# Mutating a minibinder against ribosome-recycling factor

The target, ribosome-recycling factor from Mycoplasma capricolum subsp. capricolum: MTDLILKNAELQMKETIDAYVIHLRQIRTGKASGAILDKVMVNYYGSLMPLNQISQITTPEPNLIIIKPYDRNVITEAVGAIHKADLGLNPISDATLIRIPIAPLTEDVRKNLVKKVHKELEGYKIRIRNIRRDAIDEIKKVENISKDLISDNEDKIQQITDKFIKQLDDLTKEKERELMTI

The starting 64-residue minibinder: SPYLKFLRNVVKFIAKQKGISKKEAIELLLSKYEKAEKKHKDKEDQETLKELKKILREIKKEVE

Computed backbone of the complex, before any changes:
């Protein structure tokens, strides 16, 4: 019974980590990455399709993204979709592919992104701590639970919490390093 | 063929988005490709659409 409460809390904390990983991947580091296009939606014959589902996206150089649609008839729609996403990108197309040059970030932009990442980290930490609090509340509601068993489970959830907080910190340090590297 | 995985993914996505069967999504896409083929005068674009239709018909056999 308490094991299910702890297991569910750990699952929710894992989902929080996964959400943070996805969010960090969206933040531009000044290096070419297909991840900045993950949310671009293209009208493909009347259906909105993610660009990465209808194209091969590669980064042959640190300052260049290459997009090669499987169906080259979609190139005009894909370029329009990239512009509509308002990512500050400057796509250049020909008959078969789209090239996106990636400009390096300025020092001021990099510093502001680091500040933003740290503010967002605190929000994710709060989510982890709220999951811990809710789990503790559930443990205390278990019928016929002893004070010793409550304390044991509180220690277990704290240990799980500390693990995921450390993971958040480690992810943030790596992203900060990427943002500050030329 | 590099198109096989691409077309399976497109069929799956259309079926889910429109709430229809994979067979119905395939028929819809075939219809769209036939219309596009008539519009395009570029021989290479027409050949690409013909290849996409061919592979899509093979996928149709799999879902039946």
């Amino acid at each position: 019974m308490t094991d299910l409460i702890l297991k569910n809390a750990e699952l929710q904390m894992k989902e929080t980590i996964d959400a943070y990983v996805i969010h960090l991947r969206q933040i531009r580091t000044g290096k070419a990455s297909g991840a900045i296009l993950d949310k671009v939606m293209v009208n493909y014959y009347g259906s909105l399709m993610p660009l990465n589902q209808i194209s091969q996206i590669t980064t042959p150089e640190p300052n260049l993204i290459i997009i090669k649609p499987y169906d080259r008839n979609v190139i005009t729609e894909a370029v329009g979709a990239i512009h509509k996403a308002d990512l500050g990108l400057n796509p250049i197309s020909d008959a078969t592919l789209i090239r996106i040059p990636i400009a390096p970030l300025t020092e001021d932009v990099r510093k502001n992104l680091v500040k933003k990442v740290h503010k967002e980290l605190e929000g994710y930490k709060i989510r982890i701590r709220n999951i811990r609090r809710d789990a503790i509340d559930e443990i205390k509601k278990v019928e016929n639970i002893s004070k010793d068993l409550i304390s044991d489970n509180e220690d277990k959830i704290q240990q799980i919490t500390d693990k995921f907080i450390k993971q958040l910190d480690d992810l943030t340090k790596e992203k900060e390093r990427e943002l500050m590297t030329i | 063929s590099p198109y096989l995985k691409f077309l399976r993914n497109v069929v799956k996505f259309i079926a889910k988005q429109k709430g229809i069967s994979k067979k119905e999504a395939i028929e819809l896409l075939l219809s769209k490709y036939e219309k596009a083929e008539k519009k395009h005068k570029d021989k290479e674009d027409q050949e690409t659409l013909k290849e996409l239709k061919k592979i899509l018909r093979e996928i149709k056999k799999e879902v039946e």

The target site includes a strand region carrying Y44, M49 and P50, with Y45 in a loop, plus a stretch from Y70 to N73. The binder's first helix lies against target Y44, M49, P50, I54 and Y70, its second covers Y45, and its third meets D71, R72 and N73.

All structures and binding effects here are computed, not measured. Each step mutates the best design so far and is judged against it.

## Step 1: I14→L, Q17→E, D45→E

In the model, do these mutations tighten or loosen the complex?

Prediction: They loosen it.

Binder Q17 donates a hydrogen bond to the backbone of target L48, which a charged glutamate cannot do. On helix 3, the longer E45 loses D45's salt bridge to target R72. Either loss could matter, while position 14 just grazes target S47 before and after. The starting design stays.

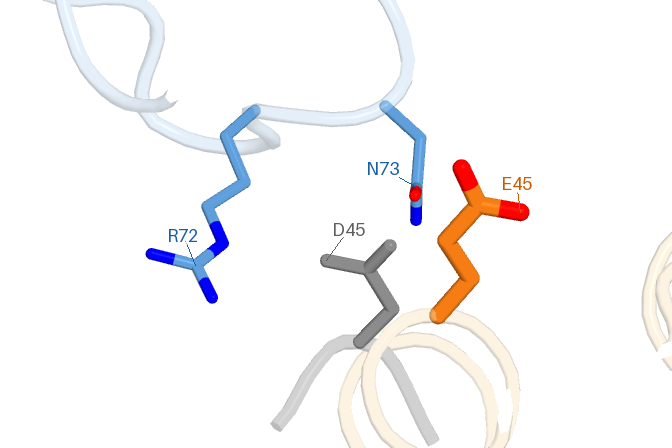
D45→E beside target R72 and N73, with the old side chain gray, the new one orange and target residues blue. Only one of the repeated predictions is pictured each time, with dashes for its possible hydrogen bonds; some don't hold up in repeat predictions, and the text doesn't count them.

## Step 2: H40→L, T48→V, L52→H

Do these mutations make the binder less effective?

Prediction: No, more effective.

Loop residue 40 gives up its hydrogen bond to target N73. On helix 3, V48 gains light contact with target D71 and N73, H52 rests against D71 as leucine did, and unchanged L49 now meets target Y45. A polar histidine may suit the acidic D71 better, though no mutation is tested alone. All three carry forward.

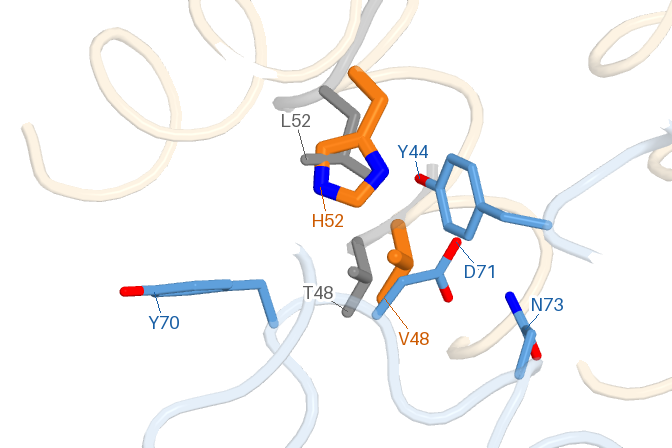
L52→H and T48→V with target Y44, Y70, D71 and N73.

## Step 3: F6→L, N9→D

Does this pair make a better binder?

Prediction: No, a far worse one.

Binder F6, on helix 1, sits against target Y44, I54 and Y70, while N9 has no lasting contact. The variant cannot be placed reliably on the target. Losing a ring among those tyrosines is a plausible cause, but the added charge could contribute.

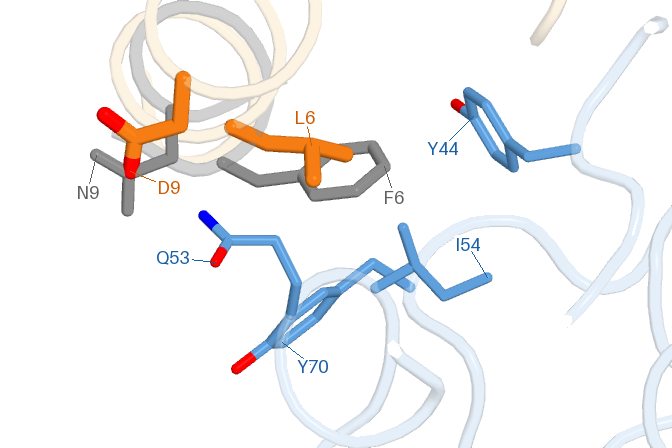
F6→L and N9→D with target Y44, Q53, I54 and Y70.

## Step 4: K18→H, K32→L, L49→V

Would these mutations be expected to raise or lower binding?

Prediction: Lower it, by a wide margin.

Binder K32 and L49 both lean on target Y45, and K18 brushes target G46 and S47. Shorter side chains may leave Y45 less covered, but the model finds no dependable arrangement to inspect.

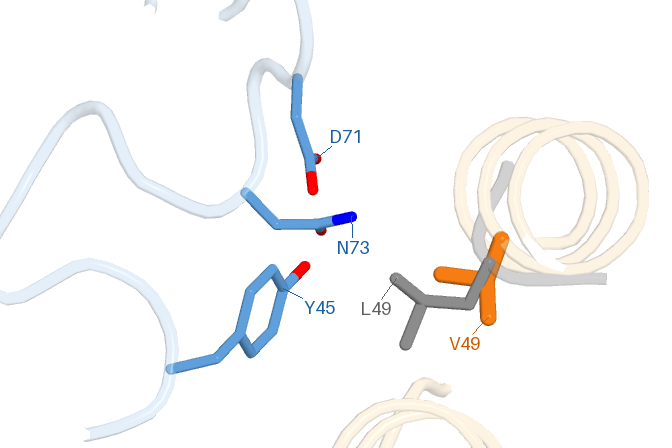
L49→V near target Y45, D71 and N73.

## Step 5: I14→T, E44→Y

Does the modelled complex tighten or loosen with this pair?

Prediction: It loosens greatly.

Binder I14 rests on target S47, and binder E44 forms a salt bridge with target R72. Threonine offers less nonpolar surface, and tyrosine lacks the negative charge. The variant's placement is too uncertain to say which matters.

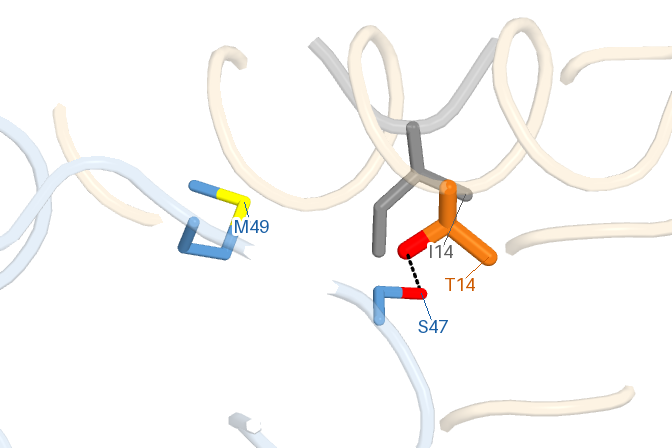
I14→T near target S47 and M49.

## Step 6: F6→S, D42→T, L49→I

Do these mutations leave the binder less effective?

Prediction: Yes, less effective.

Binder S6 hydrogen-bonds to the backbone of target Q53 and still touches Y70, but no longer reaches Y44 or I54. Binder Y33 also loses its packing against target Y44. T42 drops a faint contact with target R72, while I49 stays on target Y45. The new bond seems poor compensation for the lost packing.

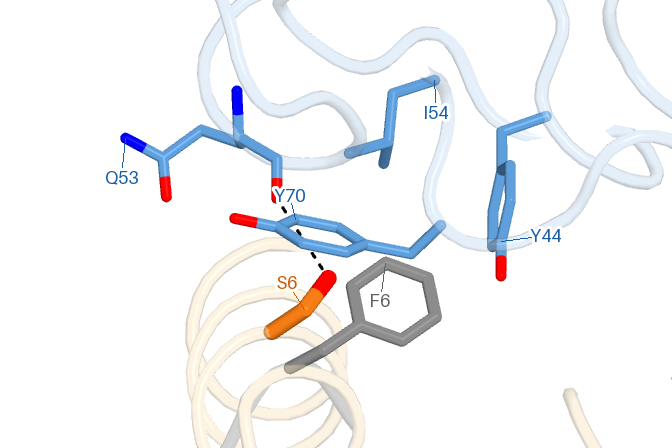
F6→S with target Y44, Q53, I54 and Y70.

## Step 7: F13→V, Y33→L, L40→F

Is the binder better with these mutations?

Prediction: No, much worse.

On helix 1, F13 spans target M49 and P50, whereas the smaller valine reaches only M49. On helix 2, L33 keeps target Y45 but loses tyrosine's hydrogen bond and packing with target Y44. F40 presses more closely on target N73, apparently without offsetting the losses.

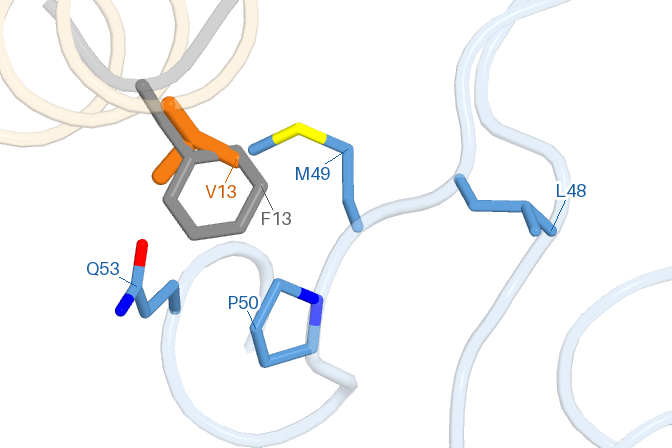
F13→V with target L48, M49, P50 and Q53.

## Step 8: K22→E, K35→E, D45→N

Should we expect these mutations to raise or lower binding?

Prediction: Raise it, most likely.

Binder position 45 trades its salt bridge to target R72 for packing against that arginine and hydrogen bonds to target N73. Asparagine keeps aspartate's length and can donate as well as accept hydrogen bonds, which may suit this polar patch. Positions 22 and 35 make no stable target contact, though their charge reversals could help indirectly. Binder F6 slips off target Y44. All three mutations are kept.

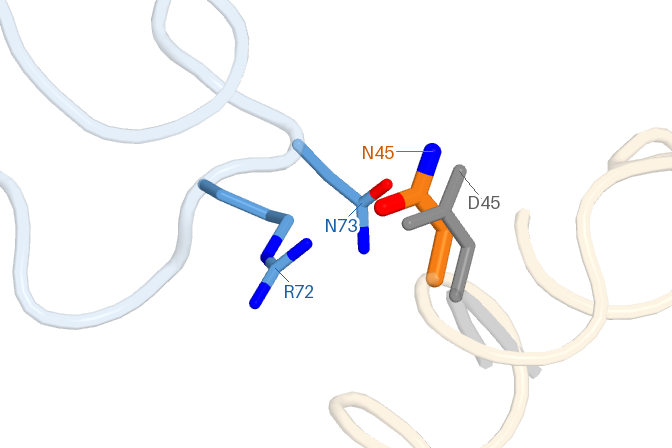
D45→N beside target R72 and N73.

## Step 9: Y33→W, L40→A

Does this pair tighten or loosen the computed complex?

Prediction: It loosens it substantially.

Binder W33 still lies against target Y44 and Y45, but the hydrogen bond to Y44 is gone. A40 loses leucine's slight touch on target N73, and binder A36 leaves target Y45. The bulkier ring may be nudging helix 2 away.

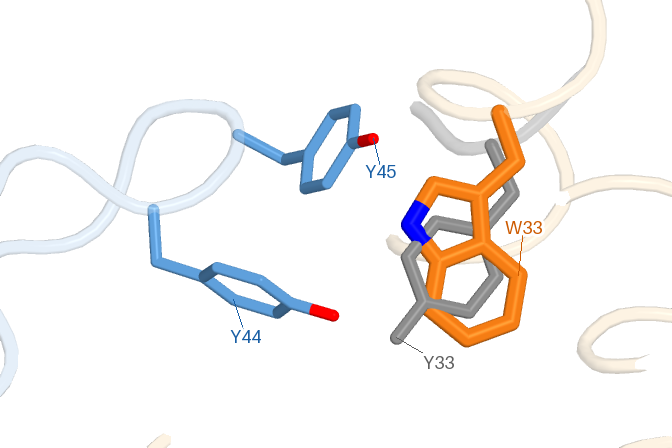
Y33→W beside target Y44 and Y45.

## Step 10: Q17→N, L40→S, N45→F

Do these mutations render the binder less effective?

Prediction: Yes, far less.

Binder N17, shorter than glutamine, loses the hydrogen bond to target L48's backbone. F45 touches target N73 without bonding to it, and S40 makes no lasting contact. Binder V48 and H52 leave target D71, and A36 leaves target Y45. Binder D42 gains a salt bridge to target R72, evidently too little to compensate.

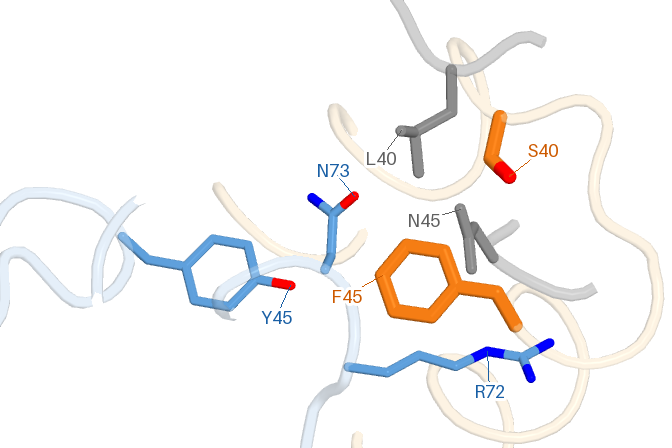
N45→F and L40→S with target Y45, R72 and N73.

## Step 11: K32→M, E44→Q, V48→F

Do these mutations improve the binder?

Prediction: No, they make it far worse.

They remove the charge from binder K32 beside target Y45, neutralize E44 opposite target R72, and put a large ring where V48 meets target D71. No reliable complex emerges, so lost charge and crowding both remain possible explanations.

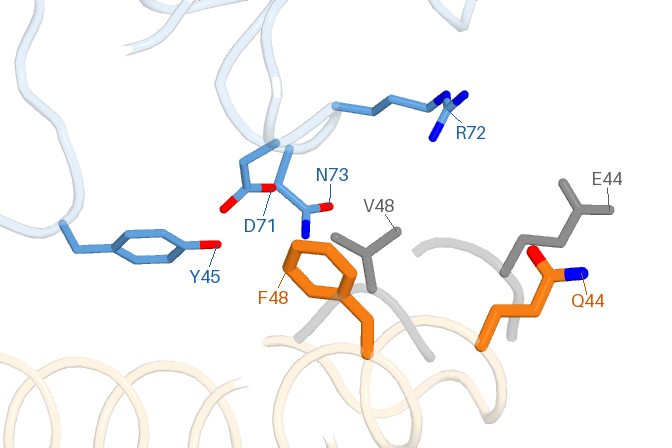
V48→F and E44→Q with target Y45, D71, R72 and N73.

## Step 12: F6→T, A36→G, H52→R

Would binding be expected to rise or fall with these mutations?

Prediction: Fall, and steeply.

Before mutation, binder F6 contacts target I54 and Y70, A36 contacts Y45, and H52 contacts D71. Arginine could in principle pair with D71, but threonine removes a ring and glycine tends to destabilize helices. With no trustworthy placement, the cause stays open.

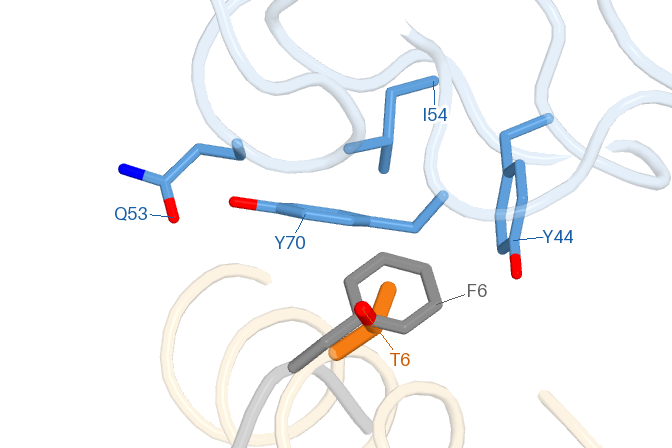
F6→T with target Y44, Q53, I54 and Y70.

## Step 13: K18→L, K32→H

In the model, is the complex tighter or looser with this pair?

Prediction: Much looser.

Binder K18 skims target G46 and S47, while K32 lies against target Y45. Again, the model cannot settle on a complex. Every variant replacing K32 has done this, suggesting that lysine's long, charged chain suits the ring, although each carries other mutations.

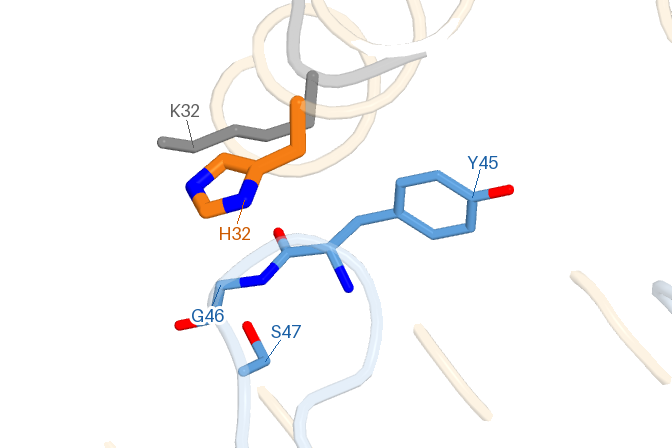
K32→H, with the variant laid onto the earlier design's pose, near target Y45, G46 and S47.

## Step 14: F6→Y, Y33→L

Does this pair make the binder less effective?

Prediction: No, more effective.

Binder Y6 keeps the contacts with target I54 and Y70, regains Y44 and hydrogen-bonds to it. L33 surrenders its own bond to Y44 but stays on target Y45, and binder L29 now meets both tyrosines. Binder N45 loses one of its hydrogen bonds to target N73.

Y33→L also appears in step 7, where nothing replaces its lost bond. Here Y6 seems to take over that role, though the other mutations differ too. Both mutations carry forward.

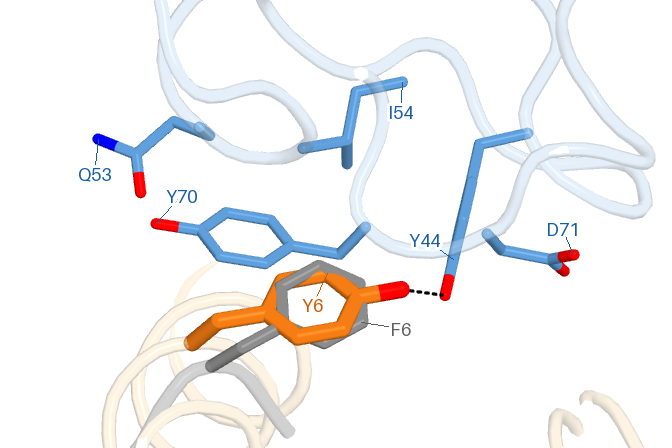
F6→Y with target Y44, Q53, I54, Y70 and D71.

## Step 15: V10→L, F13→M

Does this pair give a better binder?

Prediction: No, a worse one.

Binder L10 keeps valine's contacts with target Y44 and M49, and M13 covers target M49 and P50 while adding Q53. However, binder I14 leaves target S47, and L29 leaves Y44 and Y45. The larger leucine or more flexible methionine may disturb neighboring packing, so neither is kept.

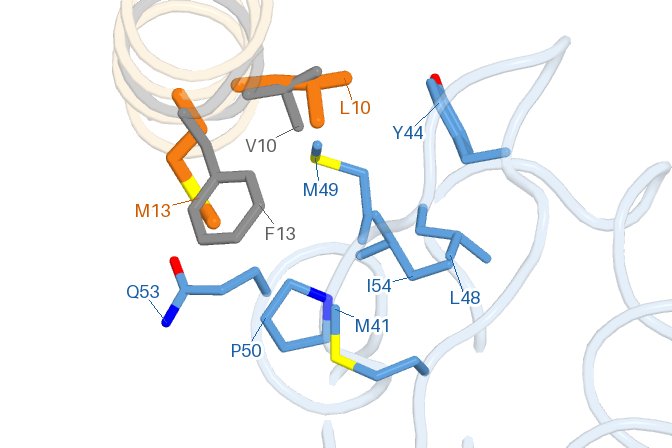
F13→M and V10→L with target M41, Y44, L48, M49, P50, Q53 and I54.

## What this target wants

The best design overall comes from step 14: SPYLKYLRNVVKFIAKQKGISEKEAIELLLSKLEEAEKKLKDKENQEVLKEHKKILREIKKEVE

It carries F6→Y, K22→E, Y33→L, K35→E, H40→L, D45→N, T48→V and L52→H. It is predicted to bind far better than the starting design, with a confidently modelled interface.

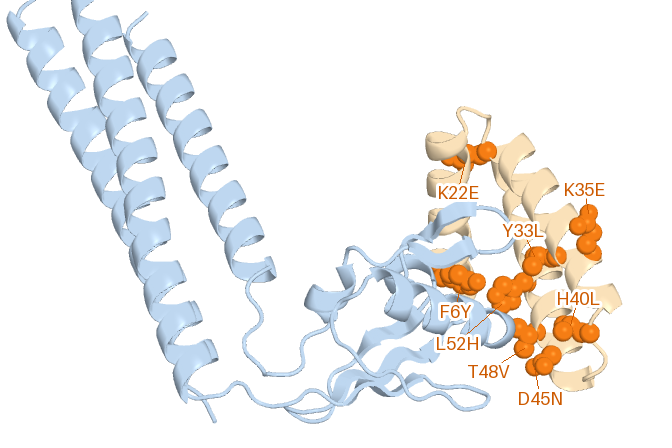
The final complex, with the target pale blue, the binder pale orange and side chains that differ from the start as orange spheres.

Because mutations come in groups, individual preferences are inferences. On binder helix 1, the predictions favor an aromatic ring at position 6 among target Y44, I54 and Y70, with a hydrogen bond to Y44 from tyrosine at either 6 or 33. They also favor compact V10 and aromatic F13 over target M49, and Q17 as a donor to target L48's backbone.

On helix 2, they favor covering target Y45 with L29, K32, L33 and the small A36. On helix 3, they favor acidic E44 opposite target R72, the short amide N45 beside R72 and N73, and V48 and H52 against target D71.

Designs fare worse in the model when they lose the ring at binder position 6 or 13, replace Q17 or K32, neutralize E44, or put a bulky ring at 45 or 48.